Student: How does a binder grip a site where small greasy side chains lie among arginines and aspartates? The target is the HTH-type transcriptional activator Btr from Methylobacterium.

Target sequence: MLERGGGGGALTSSQRVSVAPAHVRRAEEYIRAHLDSVLSLPHLAEKAGSSMRSLQEGFRQFRDSTISDFILAQRLDRWRALILASDPEAKVGDLALSVGLGHLGRAAAAYRDRFGEAPSQTLRQRRR

Starting minibinder: SKAVEIFKDWLREQRELAPEIVKYLNLKELKAYKKTVEKEYKKHFKDVPESEKKEVEEIAKEILEVIDKAIKEKEAAQ

In silico complex, binder last:
């Protein structure tokens, strides 16, 4: 059988435990832990223990996404959660910086594309 | 006062939102969220009308339990 453990050690059930290969999962965890930092493809590949090409292919295959788009999506999702969790006096721009979104105009446009409303609208609706 | 009404409305919103919010936060952000809730509660609770204090206290406890559970889950996964 193809799944015998003789060639490289035992595989856990890849259809259940490993929705994505380990290098993709390691990169995802690293991305989520360091969203406020500059995240470059060479550095991510190093942290994931893979080549840049293998990591890019893994994200396309198992996440239907480029690595850059995945990072942006993670930042936007976290930005929204931080807006929703913020005290009544918070400002959306300060929260954007905390998740690595440095150009507020572009970040707000991307946020609107993803969620259908501006970040300020999310904040205002929560205050009502 | 107006500040107390804003606080009560915010707290009721957080009760509804917290289960979803905590799914997107890392451990540091979860602890900051907890601190925000505690800080706003401490700031405004004494000014809540007496007839509403029990309800407000129960809502705050519900929110903090949701956040604390998420914190424990993240710490266990480390």

Tutor: It has to cover nonpolar surface while accommodating those charges. The target's A81, L82, L84 and A85 lie on a helix after D77 and R78. A loop carrying S86, D87 and P88 follows, and R126, R127 and R128 lie nearby. All structures and binding effects here are predictions, and experiments could disagree.

Student: In the binder's first helix, W10 lies against the target's S86, D87 and P88 and hydrogen-bonds to the S86 backbone. Y24 touches the target's D77 and A81. Would you keep W10Y with Y24V?

Tutor: Drop the pair; predicted binding suffers badly. V24 retains its neighbours and the backbone hydrogen bond to the target's R78, but Y10 only grazes S86 and R126. Losing tryptophan's broad ring and hydrogen bond is the likelier cause, though neither change appears alone.

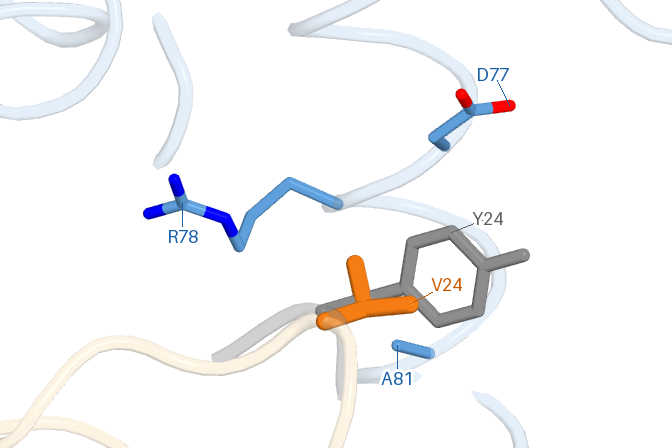
Y24V beside the target's D77, R78 and A81, with the old side chain gray, the new one orange and target residues blue. Each close-up shows one of several predicted models, with close polar atoms joined by dashes; the text goes by what most predictions agree on, which may be fewer bonds.

Student: The binder's I6, in the same helix, rests on the target's P88. Does predicted binding go down with I6L?

Tutor: Yes, it goes down. L6 finds no lasting contact. Leucine is just as greasy but branches farther from the backbone, so shape probably matters here.

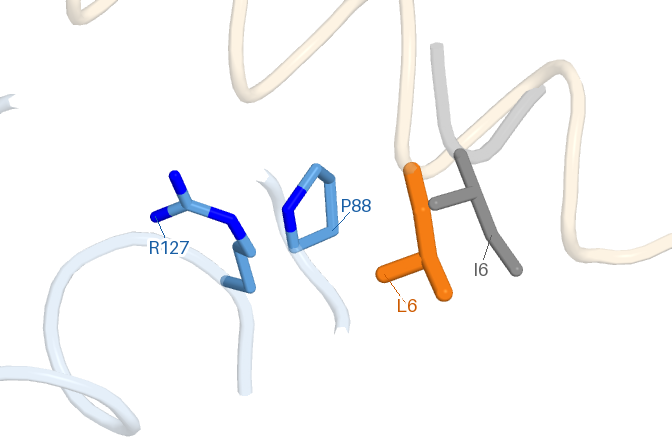
I6L with the target's P88 and R127.

Student: Y33, in the binder's second helix, covers the target's A85. Up, down or flat for Y33A?

Tutor: Far down in the prediction, with no reliable bound arrangement. A methyl group presumably cannot replace a ring that reaches across to so small a partner.

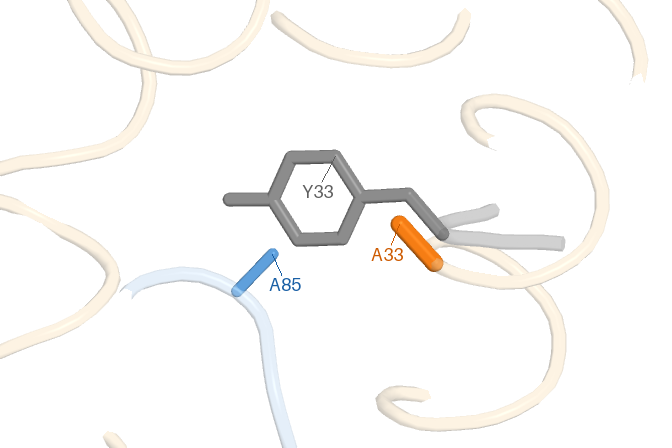
Y33A with the target's A85.

Student: The binder's loop residue N26 grazes the target's R78, while E29 in the second helix forms a salt bridge with R78 and touches L82. Would N26D with E29D be a step backward?

Tutor: No, a predicted step forward, and this becomes the working design. D26 now lies against R78 and takes over the salt bridge, while the shorter D29 keeps L82. The loop may be a better place from which to meet that arginine, but the changes share the credit.

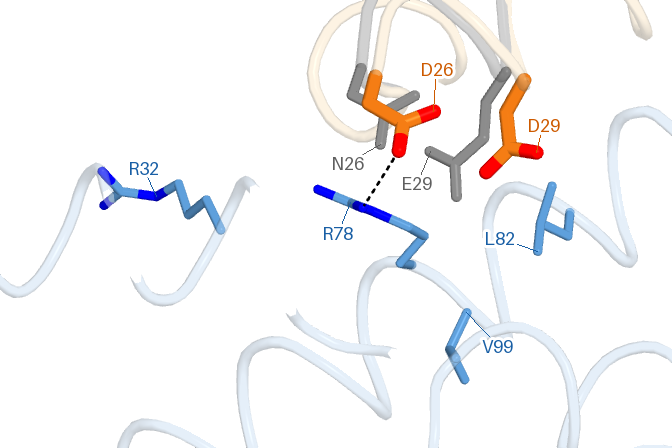
N26D and E29D with the target's R32, R78, L82 and V99.

Student: E40, in the binder's second helix, sits against the target's D87, acid beside acid. Keep or drop E40R?

Tutor: Keep it; predicted binding improves, and it joins the working design. R40 forms a salt bridge with D87 and also reaches P88. Turning repulsion into attraction probably explains the gain.

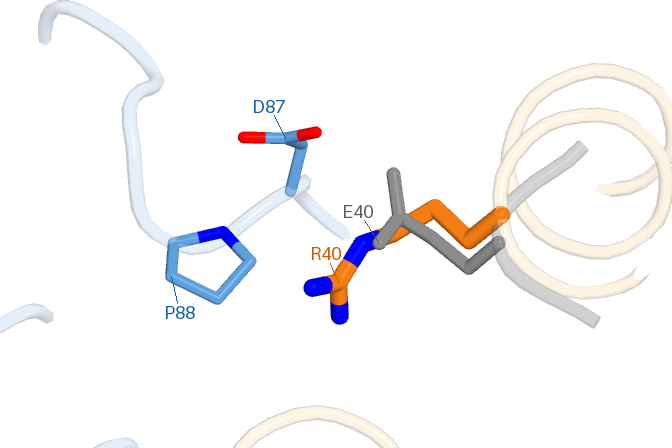
E40R with the target's D87 and P88.

Student: The binder's L17, in the first helix, meets the target's L84, and D68 in the third has no steady contact. Does predicted binding fall with L17E and D68N?

Tutor: Yes, steeply, and the complex has no dependable placement. A charge against leucine could be costly, although D68N cannot be cleared.

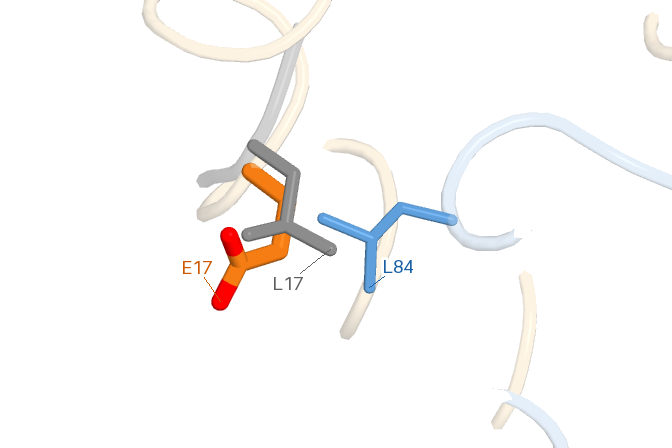
L17E with the target's L84.

Student: Neither D9 in the binder's first helix nor K39 in its second touches the target consistently. Up, down or flat for D9N with K39R?

Tutor: Flat, as predicted, so neither is carried forward. N9 brushes the target's R128 and R39 forms a salt bridge with D87. That bridge may add little because the binder's R40 already pairs with D87.

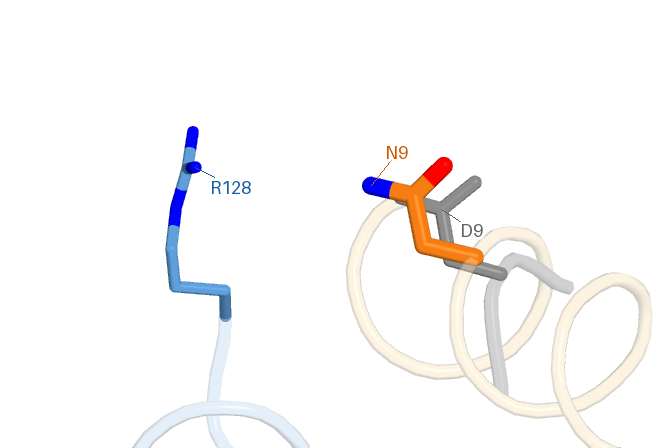
D9N with the target's R128.

Student: E57, in the binder's third helix, has no regular partner on the target. Is E57K a step backward?

Tutor: More like standing still in the model, and the working design stays. K57 makes no steady contact either, so the charge reversal is probably too remote to matter.

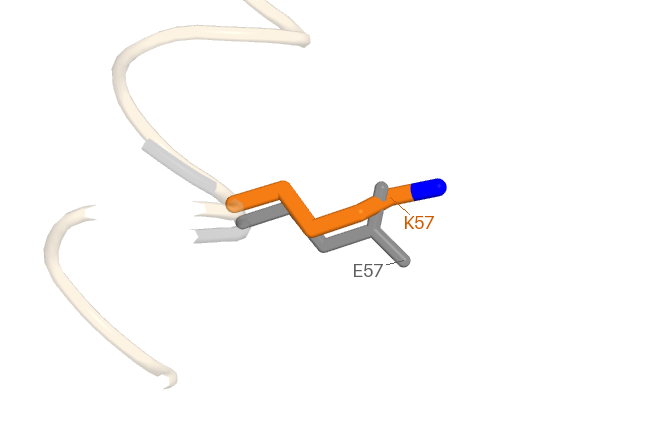
E57K, with no target residue near enough to draw.

Student: Back to the binder's Y33, over the target's A85. Would you keep Y33P?

Tutor: Drop it; expected binding suffers greatly. P33 still touches A85. Elsewhere, the binder's I21 gains the target's A81, and D29 trades L82 for a salt bridge with R78. Like alanine, proline lacks the large ring, and it may also distort the helix.

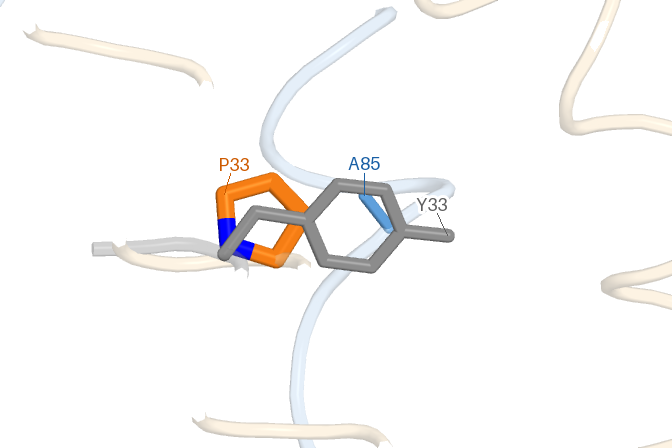
Y33P with the target's A85.

Student: Q14, in the binder's first helix, hydrogen-bonds to the backbone of the target's L84. If Q14W comes with Y33E, again replacing the ring on A85, does predicted binding drop?

Tutor: Yes, sharply, with no trustworthy docking. Losing Y33 could suffice, given the other replacements there, so this says little about tryptophan at 14.

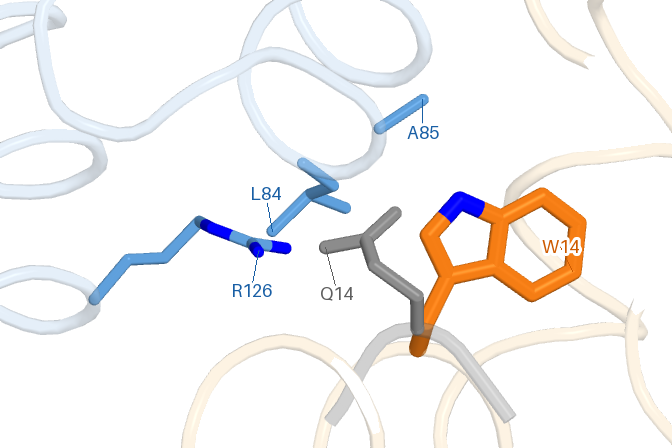
Q14W with the target's L84, A85 and R126.

Student: The binder's L17 touches the target's L84, while K28 in the second helix lacks a steady partner. Up, down or flat for L17Y with K28P?

Tutor: A long way down, by prediction. Y17 still meets L84 and P28 stays unengaged, so the contacts don't explain it. Tyrosine's bulk or proline's effect on the helix could be responsible.

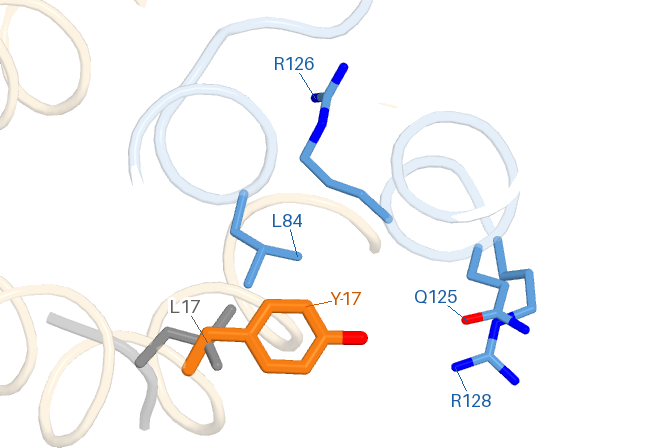
L17Y with the target's L84, Q125, R126 and R128.

Student: Would L17N alone, replacing that same leucine against L84, be a step backward?

Tutor: No, predicted binding roughly stands still, and L17 stays. N17 only skims L84, while the binder's I21 picks up the target's A81. Leucine therefore seems dispensable. The earlier losses may reflect charge, bulk or the accompanying changes.

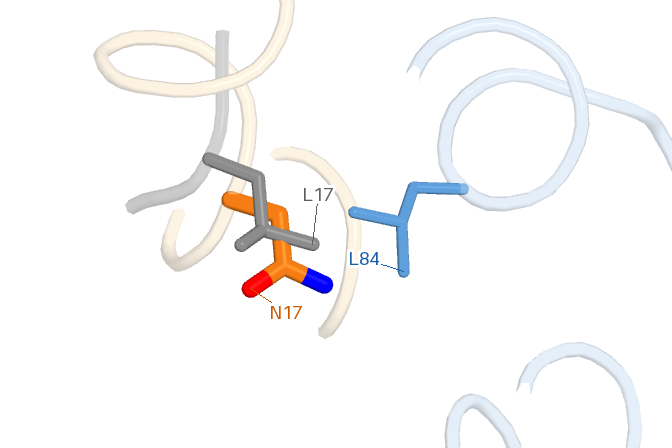
L17N with the target's L84.

Student: P49 sits in a binder loop with no stable target contact. Keep or drop P49A?

Tutor: Either way; computed binding hardly shifts, and the working design retains proline. A49 also stays clear of the target, which probably explains the indifference.

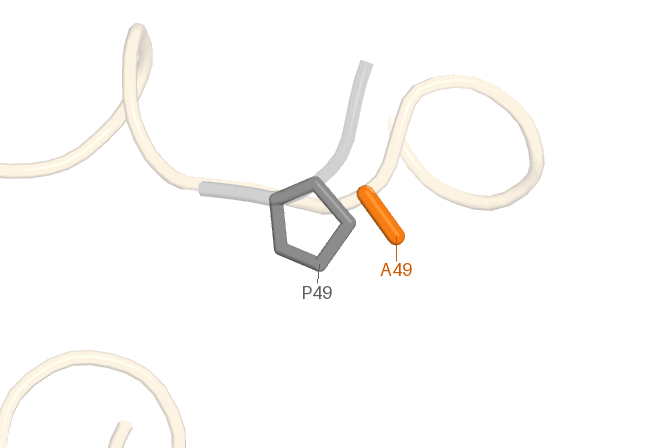
P49A, with no target residue within drawing range.

Student: In the binder's first helix, E13 touches the target's R126, and I21 covers L84 and A85. Does predicted binding go down with E13D and I21M?

Tutor: Yes, a great deal, and no convincing complex emerges. Aspartate shortens the reach toward R126, and methionine replaces a compact branched shape with a flexible one. Either could be at fault.

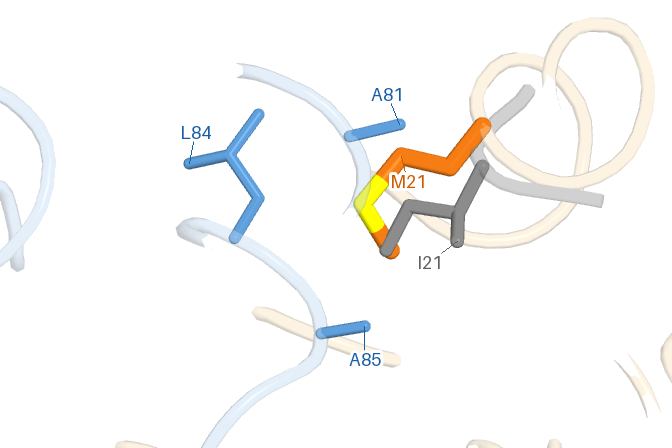
I21M with the target's A81, L84 and A85.

Student: The binder's D9 has no steady contact, and Q14 bonds to the target's L84 backbone. Up, down or flat for D9N with Q14N?

Tutor: Up in the prediction, making this the working design. N9 lies against the target's R128 and hydrogen-bonds to its backbone. N14 gives up its bond and just brushes L84, A85 and R126. Meanwhile the binder's I6 gains R127, W10 gains R126, and E13's contact with R126 becomes a salt bridge, though I21 loses A85. The shorter residue at 14 may let the helix settle toward these arginines. D9N made no net difference alongside K39R, so I credit only the pair.

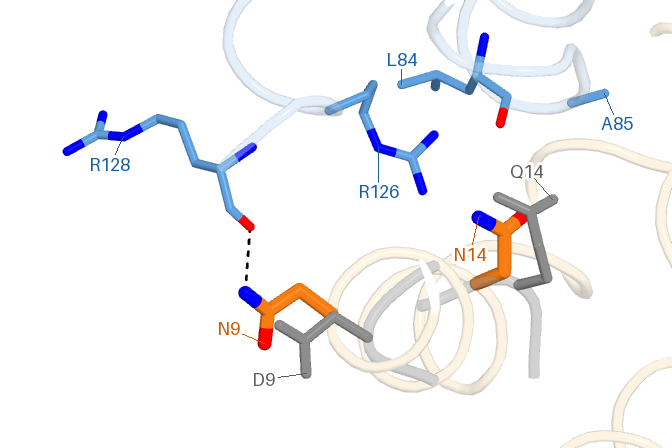
D9N and Q14N with the target's L84, A85, R126 and R128.

Student: Now the binder's N9 bonds to the target's R128 backbone, and E13 pairs with R126. Would N9W with E13D be a step backward?

Tutor: Yes, predicted binding worsens, so the pair is dropped. W9 touches R128 without the hydrogen bond, and D13 scarcely reaches R126. The binder's W10 also loses R126, although T36 picks up D87. The two lost polar links probably matter, but their shares cannot be separated.

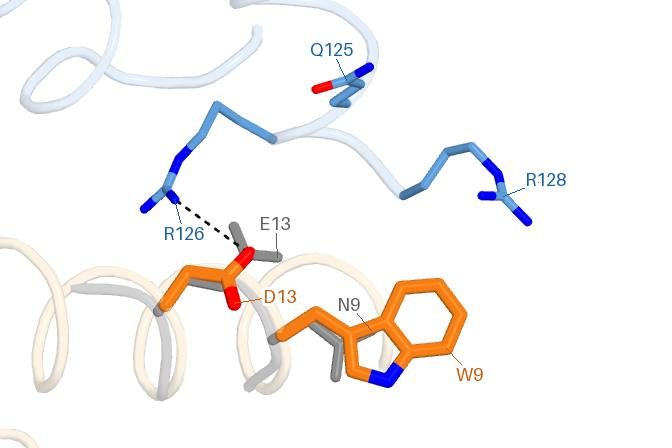
N9W and E13D with the target's Q125, R126 and R128.

Student: Which design is best overall?

Tutor: The one carrying D9N, Q14N, N26D, E29D and E40R. It is predicted to bind far better than the start, with a confidently modelled interface.

Final sequence: SKAVEIFKNWLRENRELAPEIVKYLDLKDLKAYKKTVEKRYKKHFKDVPESEKKEVEEIAKEILEVIDKAIKEKEAAQ

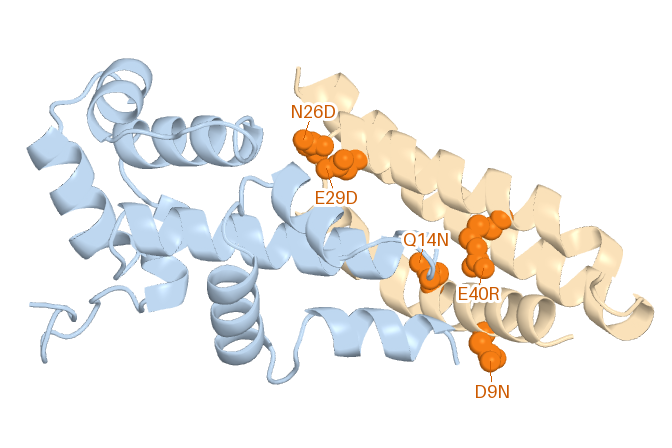
The final complex, with the target pale blue, the binder pale orange and side chains that differ from the start as orange spheres.

Student: So what does this target want from a binder?

Tutor: The predictions favor nonpolar cover for the target's helix, supplied by the binder's I21, Y24 and L25 around A81, L82 and L84, and by Y33 over A85. Tyrosine at 33 and isoleucine at 6 have the clearest support from single changes. Tryptophan at 10, bonding to the target's S86 backbone, also looks worth preserving, while position 17 tolerates a small neutral amide.

Around that core they favor matched polar partners: arginine at binder position 40 for the target's D87, aspartate at 26 for R78 together with aspartate at 29, and glutamate at 13 for R126. Asparagine at 9 meets the R128 backbone, with asparagine at 14 accompanying it.

They disfavor an acid at 40, leucine at 6, and alanine or proline at 33. Shortening E13, or putting charge or bulk at 17, looks risky too, though that evidence comes only from paired changes.